The binder covered a patch of a Streptomyces ATP-binding protein where a helix lay beside the edge of a β-sheet. It was a nanobody, and it met this surface mainly through its CDR3 loop, with CDR2 alongside. All structures and outcomes here were computer predictions, not measurements.

Target: MRGVPARAAEARNFVHDLLHRTASPVDDLALVDALLVTTELVTNAQRHAGGLTGFTARIVDGYLELAVEDGSEHCPTAPAPRRPGTTGGYGWPLIQRLARTVDIALTATGKTIRVTLPL

Starting nanobody: QVQLQESGGGLVQAGDSLRLSCAASGRTSDISIMGWFRQAPGKEREFVAGINWRSDSTHYADFVKGRFTISRDNVKNTVYLQMNSLKPEDTAVYYCAAILPYSWSINPERYDYWGQGTQVTVSS

The two are predicted to dock like this:
């Protein structure tokens, strides 16, 4: 089964390469946050019905803009409290904490989640 | 400012192979993904295959099932779609498309540049 890690790794590579091309070095914490949010956005989209159908990363006015598209019209909700010792389930609250803006738009075939992150 | 030109379509029999080519010109350094879509009569365009312009990573639609292979020639700025074991349901106009940097999608509305299309007809 082609796994969630392959798509997330591709998205992280786009973000890493994009941030490496900036004229000024990106702060290490900003890079880590960007890669974390990228991973959570992509894996969240892949787990929902319809799966991940698109990804975009770009620099807009000094911010990193990330957009993911999937085939689900269901908006993310706060996850149930996670049990100790498990990974995952942090994604949406982490995105909301780290993102400057979050926008969710319904499309003809699903939805687009667009976030901006400070650099 | 990217121009795409397909070639290699034609009429073949079921079970045959065919190779499509897509030559890219203009500002090709900005391309993130080059891909193939197809449109059968009365249907929407659907994603067939894509290749990352920098990494050569590939992605295929489920219906391909190993029958088609996408590849590219960096020197010629050309992408190929090798289609093997063709079936009548593969009959369609095949389009080459390109999406600009740091993006990928199976949604045709996200692609910025399109070729004119090349007809592939598979008779039984």
């Amino acid at each position: 089964m082609r796994g969630v890690p392959a798509r997330a790794a591709e998205a992280r590579n786009f973000v890493h390469d994009l941030l490496h091309r900036t004229a000024s070095p990106v702060d290490d914490l900003a890079l880590v946050d960007a890669l974390l949010v990228t991973t959570e956005l992509v894996t969240n989209a892949q787990r929902h019905a319809g799966g991940l159908t698109g990804f975009t990363a770009r620099i807009v006015d000094g911010y990193l803009e990330l957009a993911v598209e999937d085939g689900s019209e269901h908006c993310p909700t706060a996850p149930a409290p996670r049990r100790p010792g498990t990974t995952g389930g942090y994604g949406w609250p982490l995105i909301q904490r780290l993102a400057r803006t979050v926008d969710i738009a319904l499309t003809a075939t699903g939805k687009t989640i667009r976030v901006t992150l400070p650099l | 400012q990217v121009q795409l030109q397909e070639s290699g379509g034609g009429l073949v029999q079921a079970g045959d192979s065919l190779r499509l080519s897509c030559a890219a010109s203009g500002r090709t350094s900005d391309i993130s993904i080059m891909g193939w879509f197809r449109q059968a009569p009365g249907k929407e365009r659907e994603f067939v295959a894509g290749i990352n312009w920098r990494s050569d990573s590939t992605h295929y639609a489920d219906f391909v099932k190993g029958r088609f292979t996408i590849s590219r020639d960096n020197v010629k700025n050309t992408v190929y779609l090798q289609m093997n074991s063709l079936k009548p349901e593969d009959t369609a106009v095949y389009y080459c498309a390109a999406i600009l940097p740091y993006s990928w999608s199976i949604n045709p509305e996200r692609y910025d540049y399109w070729g004119q299309g090349t007809q592939v007809t598979v008779s039984s």

Numbering ran sequentially along each chain, without an antibody scheme. Each trial made substitutions in the template, the best design so far, and they were kept only if the variant beat it.

## Trial 1

R54→L removed a binder charge near the target's like-charged R21, and N107→T replaced a hydrogen-bond partner of target E69. The prediction was that the pair weakened binding. No reliable pose emerged, but the shorter threonine may have struggled to reach E69.

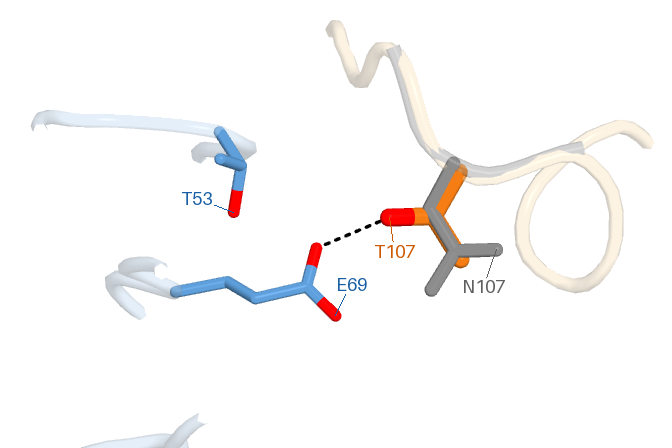
Binder N107→T near target T53 and E69, with the old side chain gray, the new orange and target residues blue. Only one of the repeated predictions is pictured each time, with dashes for its possible hydrogen bonds; the text goes by what most predictions agree on, which may be fewer bonds.

## Trial 2

Y102→F, S103→T and R110→S all altered CDR3. Y102 had lain against target F14, D17, L18 and A57 and hydrogen-bonded to R21. S103 and R110 had hydrogen-bonded to target T56, with R110 also salt-bridging E69. With these substitutions, the modelled binder plausibly bound far worse. Its placement was uncertain, though serine could not have kept the salt bridge.

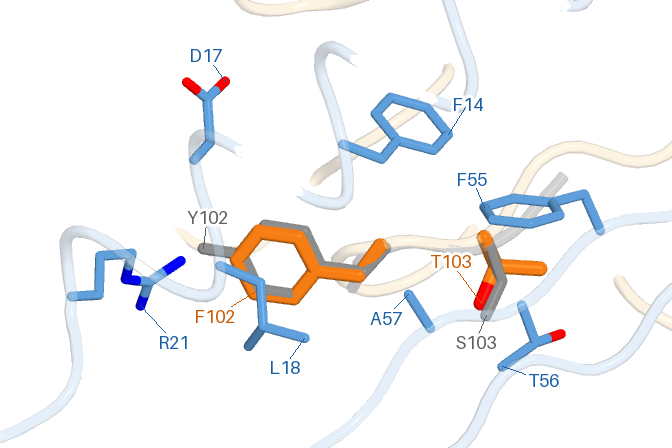
Binder Y102→F and S103→T near target F14, R21 and T56.

## Trial 3

N52→H changed a CDR2 residue that grazed target F14, while S105→A and I106→L changed CDR3 residues hydrogen-bonded to the backbone of target T53. Carrying all three, the binder was predicted to bind far worse than the template. Without a trustworthy pose, the cause stayed open.

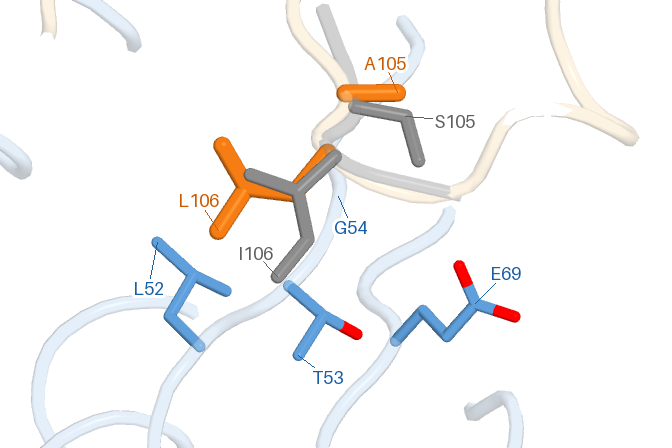
Binder S105→A and I106→L, overlaid on the template's pose near target T53 and G54.

## Trial 4

Y102→L replaced the binder's ring against the target helix, and S105→P replaced a serine bonded to target T53. The variant's predicted affinity sank far below the template's. No pose was convincing, but leucine perhaps covered the helix poorly, and proline may have distorted the loop along the strand.

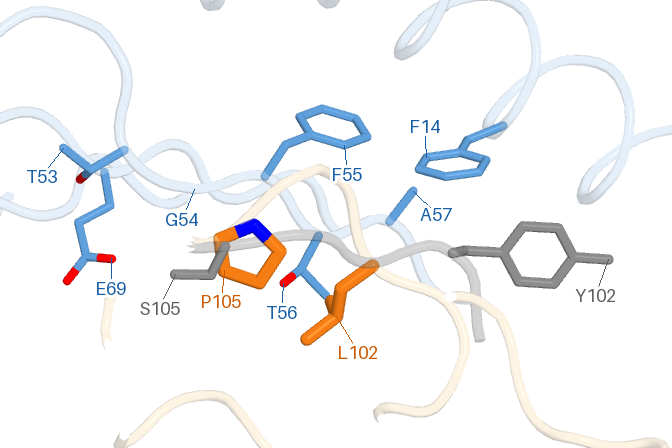
Binder Y102→L and S105→P, overlaid on the template's pose near target F14, T53 and A57.

## Trial 5

Y102→K and N107→D put charges at binder positions that had touched target F14 and L18, and target E69, respectively. The calculation suggested greatly weakened binding. The geometry was unresolved, but lysine beside nonpolar residues and aspartate beside a glutamate were both plausible penalties.

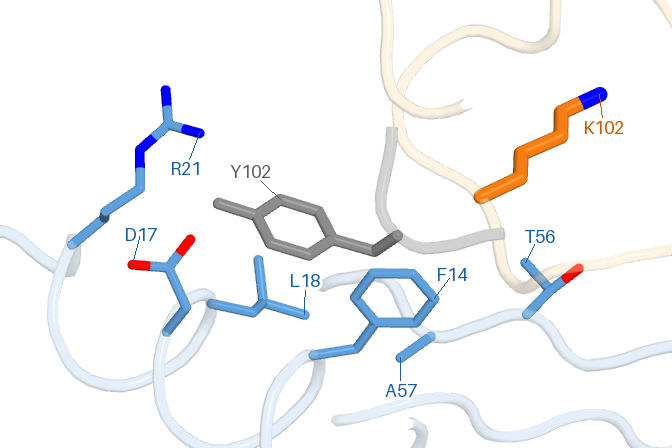
Binder Y102→K, overlaid on the template's pose near target F14, L18 and R21.

## Trial 6

Y102→F and S103→T revisited the binder's contacts with the target helix and T56, now with S57→V at a CDR2 position that brushed target E10. With these in place, the binder was expected to bind worse. It had no dependable pose. The drop was smaller than in trial 2, possibly because binder R110 remained, although S57→V clouded that comparison.

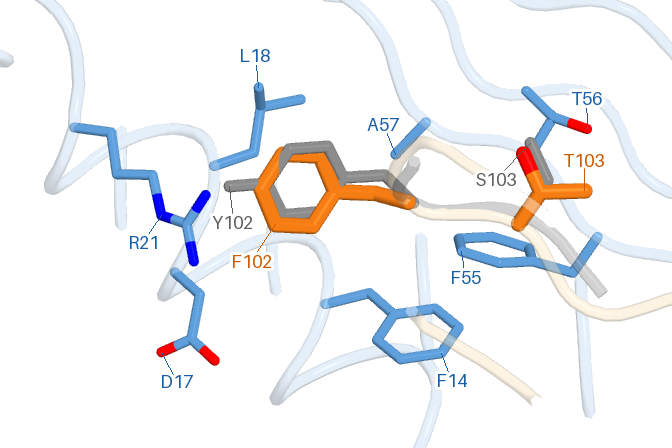
Binder Y102→F and S103→T beside target D17, L18 and T56.

## Trial 7

S103→G and R110→L replaced the binder side chains hydrogen-bonded to target T56, the arginine also pairing with E69. Carrying both, the modelled binder bound worse than the template. It could not be placed reliably, but neither new side chain could hydrogen-bond, a likely cost on this polar patch.

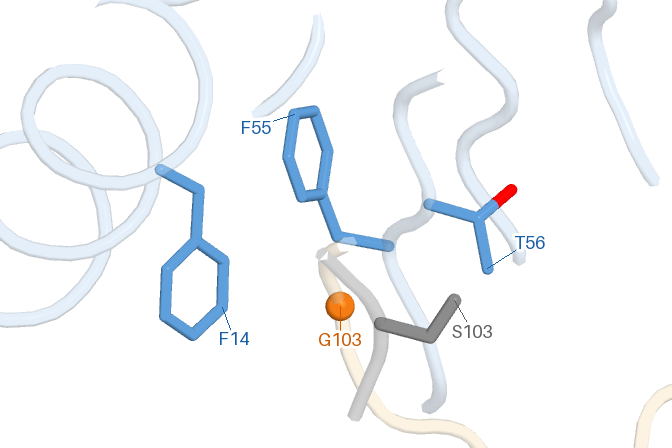
Binder S103→G near target F14, F55 and T56.

## Trial 8

P101→V changed a CDR3 proline that skimmed target A57, and N107→G removed the amide bonded to target E69. Computed affinity fell far below the template's. No clear pose resulted; losing a proline and gaining a glycine may have left the loop too flexible.

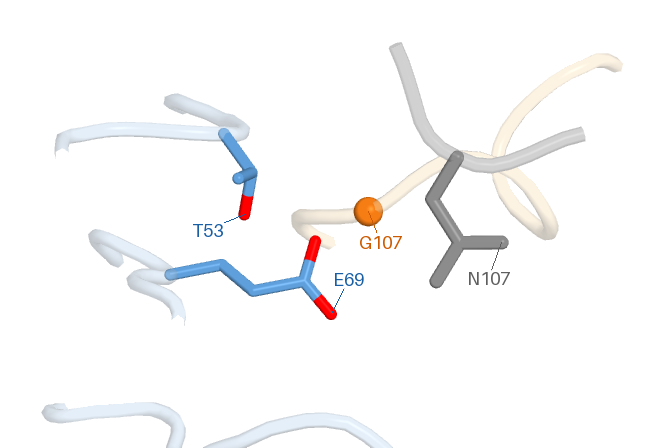
Binder N107→G, overlaid on the template's pose near target T53 and E69.

## Trial 9

I33→F enlarged a CDR1 residue with no lasting target contact, and Y102→F removed the hydroxyl from the CDR3 tyrosine bonded to target R21. The prediction was that the pair greatly strengthened binding, and the variant became the template.

Binder F102 lay against target F14, D17, L18, R21 and A57, keeping the tyrosine's backbone hydrogen bond to A57. F33 still made no consistent contact, yet binder S32, N52 and R54 now closed around target F14, while binder W104 lost contact with target R7. F33 may have reshaped the neighbouring loops, but neither substitution was tested alone. Y102→F had also appeared in two losing variants, showing how little a combined result said about one member.

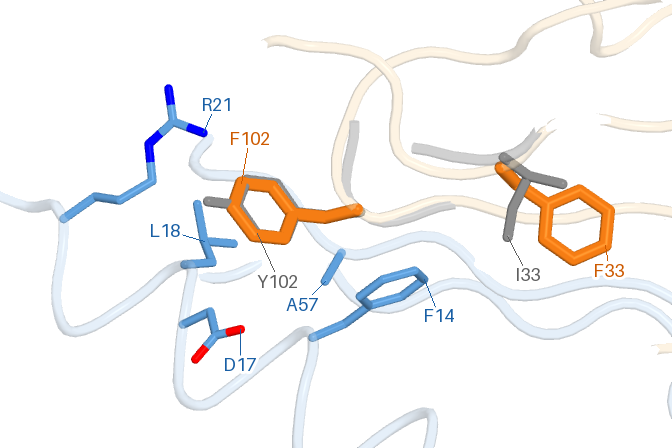
Binder Y102→F and I33→F with target F14, L18 and R21.

## Trial 10

S55→T altered a CDR2 residue without a regular target contact. P101→G and N107→R altered CDR3 residues that, in this template, only brushed target A57 and E69, respectively. With all three in place, the modelled binder plausibly bound better, and it became the template.

Binder R107 formed a salt bridge with target E69 and a hydrogen bond to the backbone of D70. Binder T55 rested on target N13, while G101 made no lasting contact. Elsewhere, binder S57 settled against target E10, and S103 bonded to the backbone of target F55. A long, positive side chain seemed suited to the acidic E69, though the gain belonged to the three together.

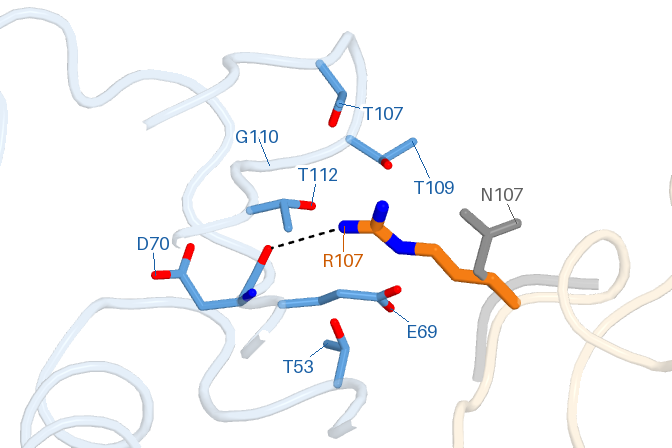
Binder N107→R near target T53, E69 and D70.

## Trial 11

T55→V changed the binder residue resting on target N13, and S103→G removed the serine bonded to target F55 and T56. Carrying these, the binder was predicted to bind far worse than the template. Its pose was uncertain, but both substitutions deleted hydroxyls, and the serine's probably helped hold CDR3 against the strand.

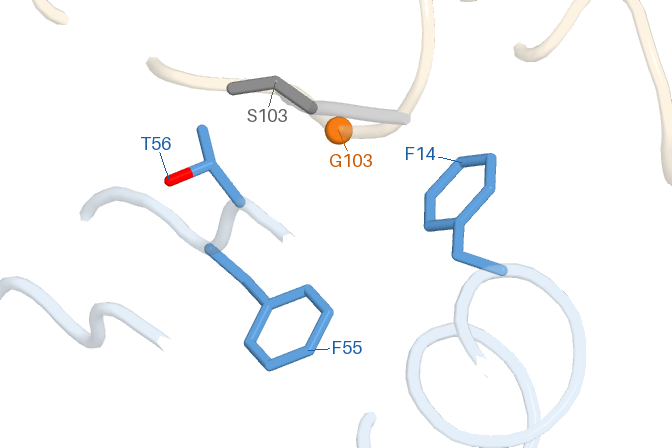
Binder S103→G beside target F55 and T56.

## Trial 12

S103→L and R107→Y replaced the binder's links to target F55 and T56 and to target E69 and D70. The variant's expected affinity dropped far below the template's. No firm pose was found; leucine may have crowded the strand, and tyrosine offered no charge for a salt bridge.

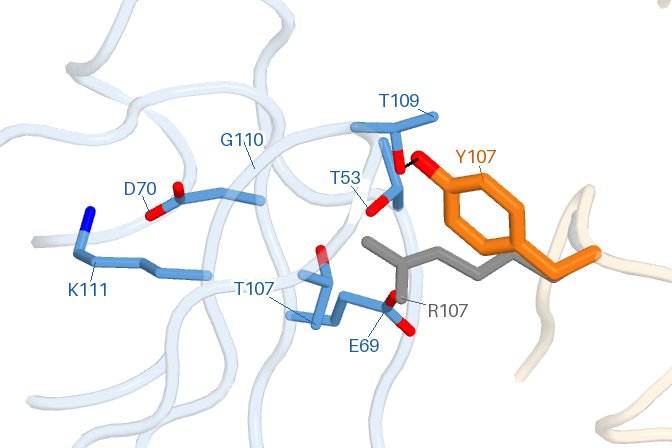
Binder R107→Y near target E69 and D70.

## Trial 13

S103→H put a ring where the binder's serine had met target F55 and T56, and R107→N restored the original residue opposite target E69. The calculation pointed to much weaker binding. The new contacts were unclear, but extra bulk at the strand and the lost positive charge were both reasonable suspects.

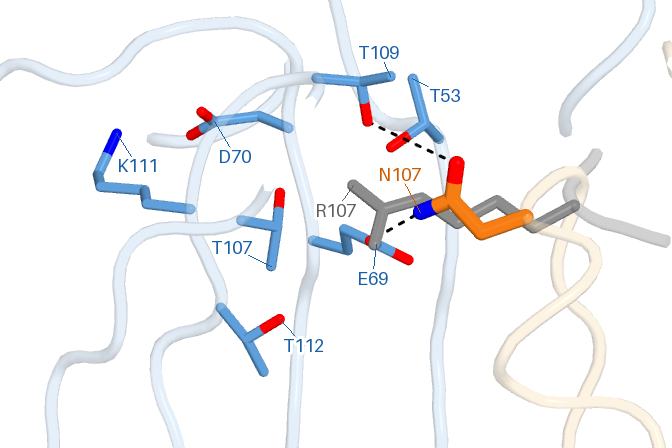
Binder R107→N near target T53, E69 and D70.

## Trial 14

N52→D changed a binder residue that touched target F14 and hydrogen-bonded to E10. F102→Y restored the tyrosine against the target helix, and S103→A trimmed the serine bonded to the strand. With these in place, predicted binding was far worse.

Binder Y102 regained its hydrogen bond to target R21, but D52 only grazed target F14, and A103 touched target T56 without the serine's hydrogen bonds. Binder S32 and R54 let go of target F14, and T55 of target N13, although R107 gained a bond to target T112. Repulsion between binder D52 and target E10 may have loosened the hold on the helix.

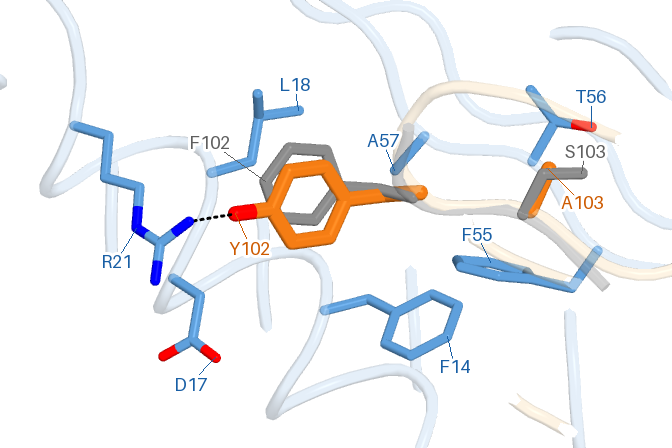
Binder F102→Y and S103→A near target F14, R21 and T56.

## Trial 15

S32→D in CDR1 and S57→N in CDR2 enlarged serines that had rested on target F14 and E10, respectively. Carrying both, the modelled binder bound far worse than the template. No credible pose emerged, but a charge against a phenyl ring, or crowding along the helix, could have been responsible.

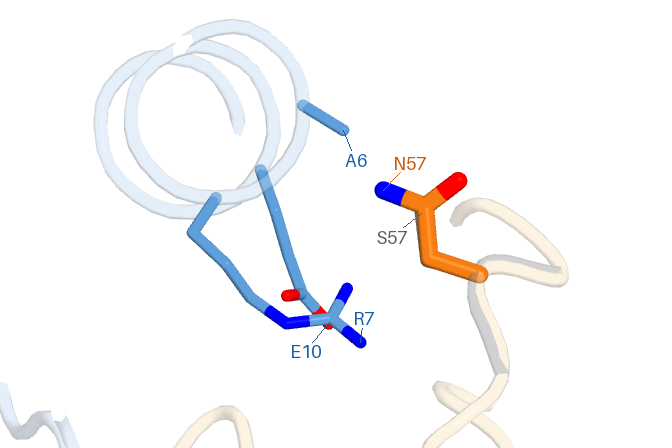
Binder S57→N, overlaid on the template's pose near target A6, R7 and E10.

## Trial 16

W104→I, S105→Y and I106→Q rewrote the middle of CDR3. Binder W104 had covered target L52 through F55, S105 had made only glancing contacts, and the backbones of W104 and I106 had paired with target F55 and T53. Predicted affinity sank far below the template's.

The binder adopted a different pose, with these residues against the target's own C75, I104, A105 and L106. Losing the tryptophan's broad surface may have helped unseat the loop, and the new contacts apparently did not compensate.

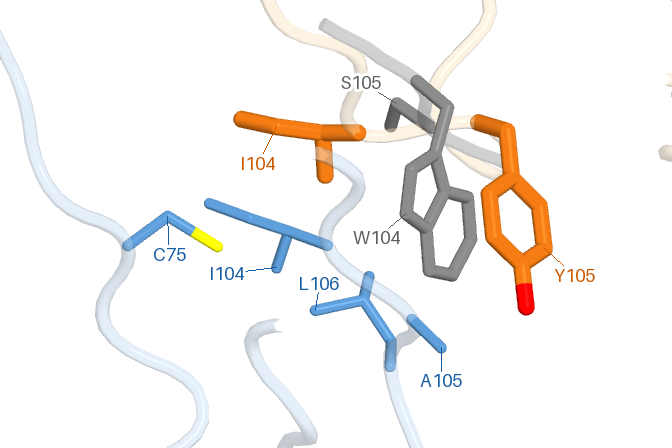
Binder W104→I and S105→Y near target C75, I104, A105 and L106, with the old binder overlaid on the new pose.

## Trial 17

H59→K replaced a CDR2 histidine that lay on target R7 and bonded to E10, while F102→G removed the binder's ring between the target helix and A57. The prediction was that binding weakened greatly. No reliable pose remained, but glycine probably left a nonpolar gap, and lysine may have been repelled by target R7.

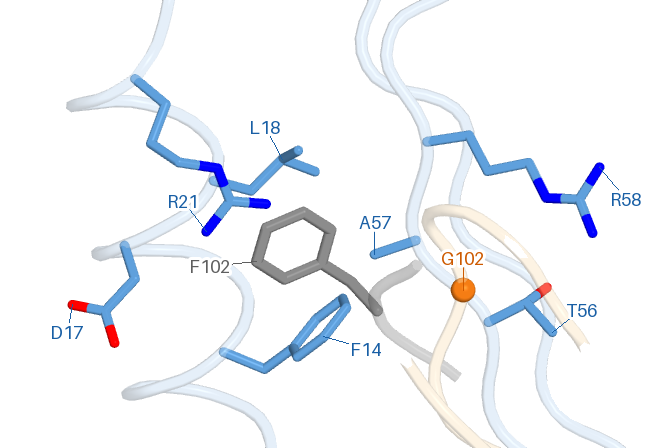
Binder F102→G near target F14, L18 and A57.

## The resulting design

The best design came from trial 10 and carried I33→F, S55→T, P101→G, Y102→F and N107→R. It was predicted to bind far better than the starting nanobody, and its interface was modelled with confidence.

Final nanobody: QVQLQESGGGLVQAGDSLRLSCAASGRTSDISFMGWFRQAPGKEREFVAGINWRTDSTHYADFVKGRFTISRDNVKNTVYLQMNSLKPEDTAVYYCAAILGFSWSIRPERYDYWGQGTQVTVSS

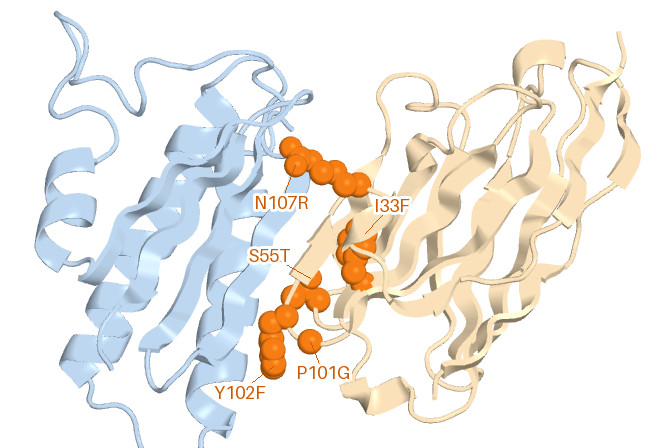
The final complex, with the target pale blue, the binder pale orange and side chains differing from the start as orange spheres.

The predictions favored a CDR3 that paired with the target strand through its backbone at binder positions 102, 104 and 106. Its preferred side chains were phenylalanine at 102 against the helix (accompanied by F33 in CDR1), a small hydrogen-bonding serine at 103, a broad tryptophan at 104 and a nonpolar isoleucine at 106. Arginines at binder 107 and 110 complemented target E69. Along the helix, the favored design had compact, neutral residues at binder 32, 52, 55 and 57 against target E10, N13 and F14, with binder R54 also on F14 and H59 on target R7.

Because substitutions always came in groups, the warnings remained inferences. The predictions disfavored variants that lost the rings at binder 102 or 104, replaced S103, gave up either arginine facing target E69, or put acidic side chains beside target E10, F14 or E69.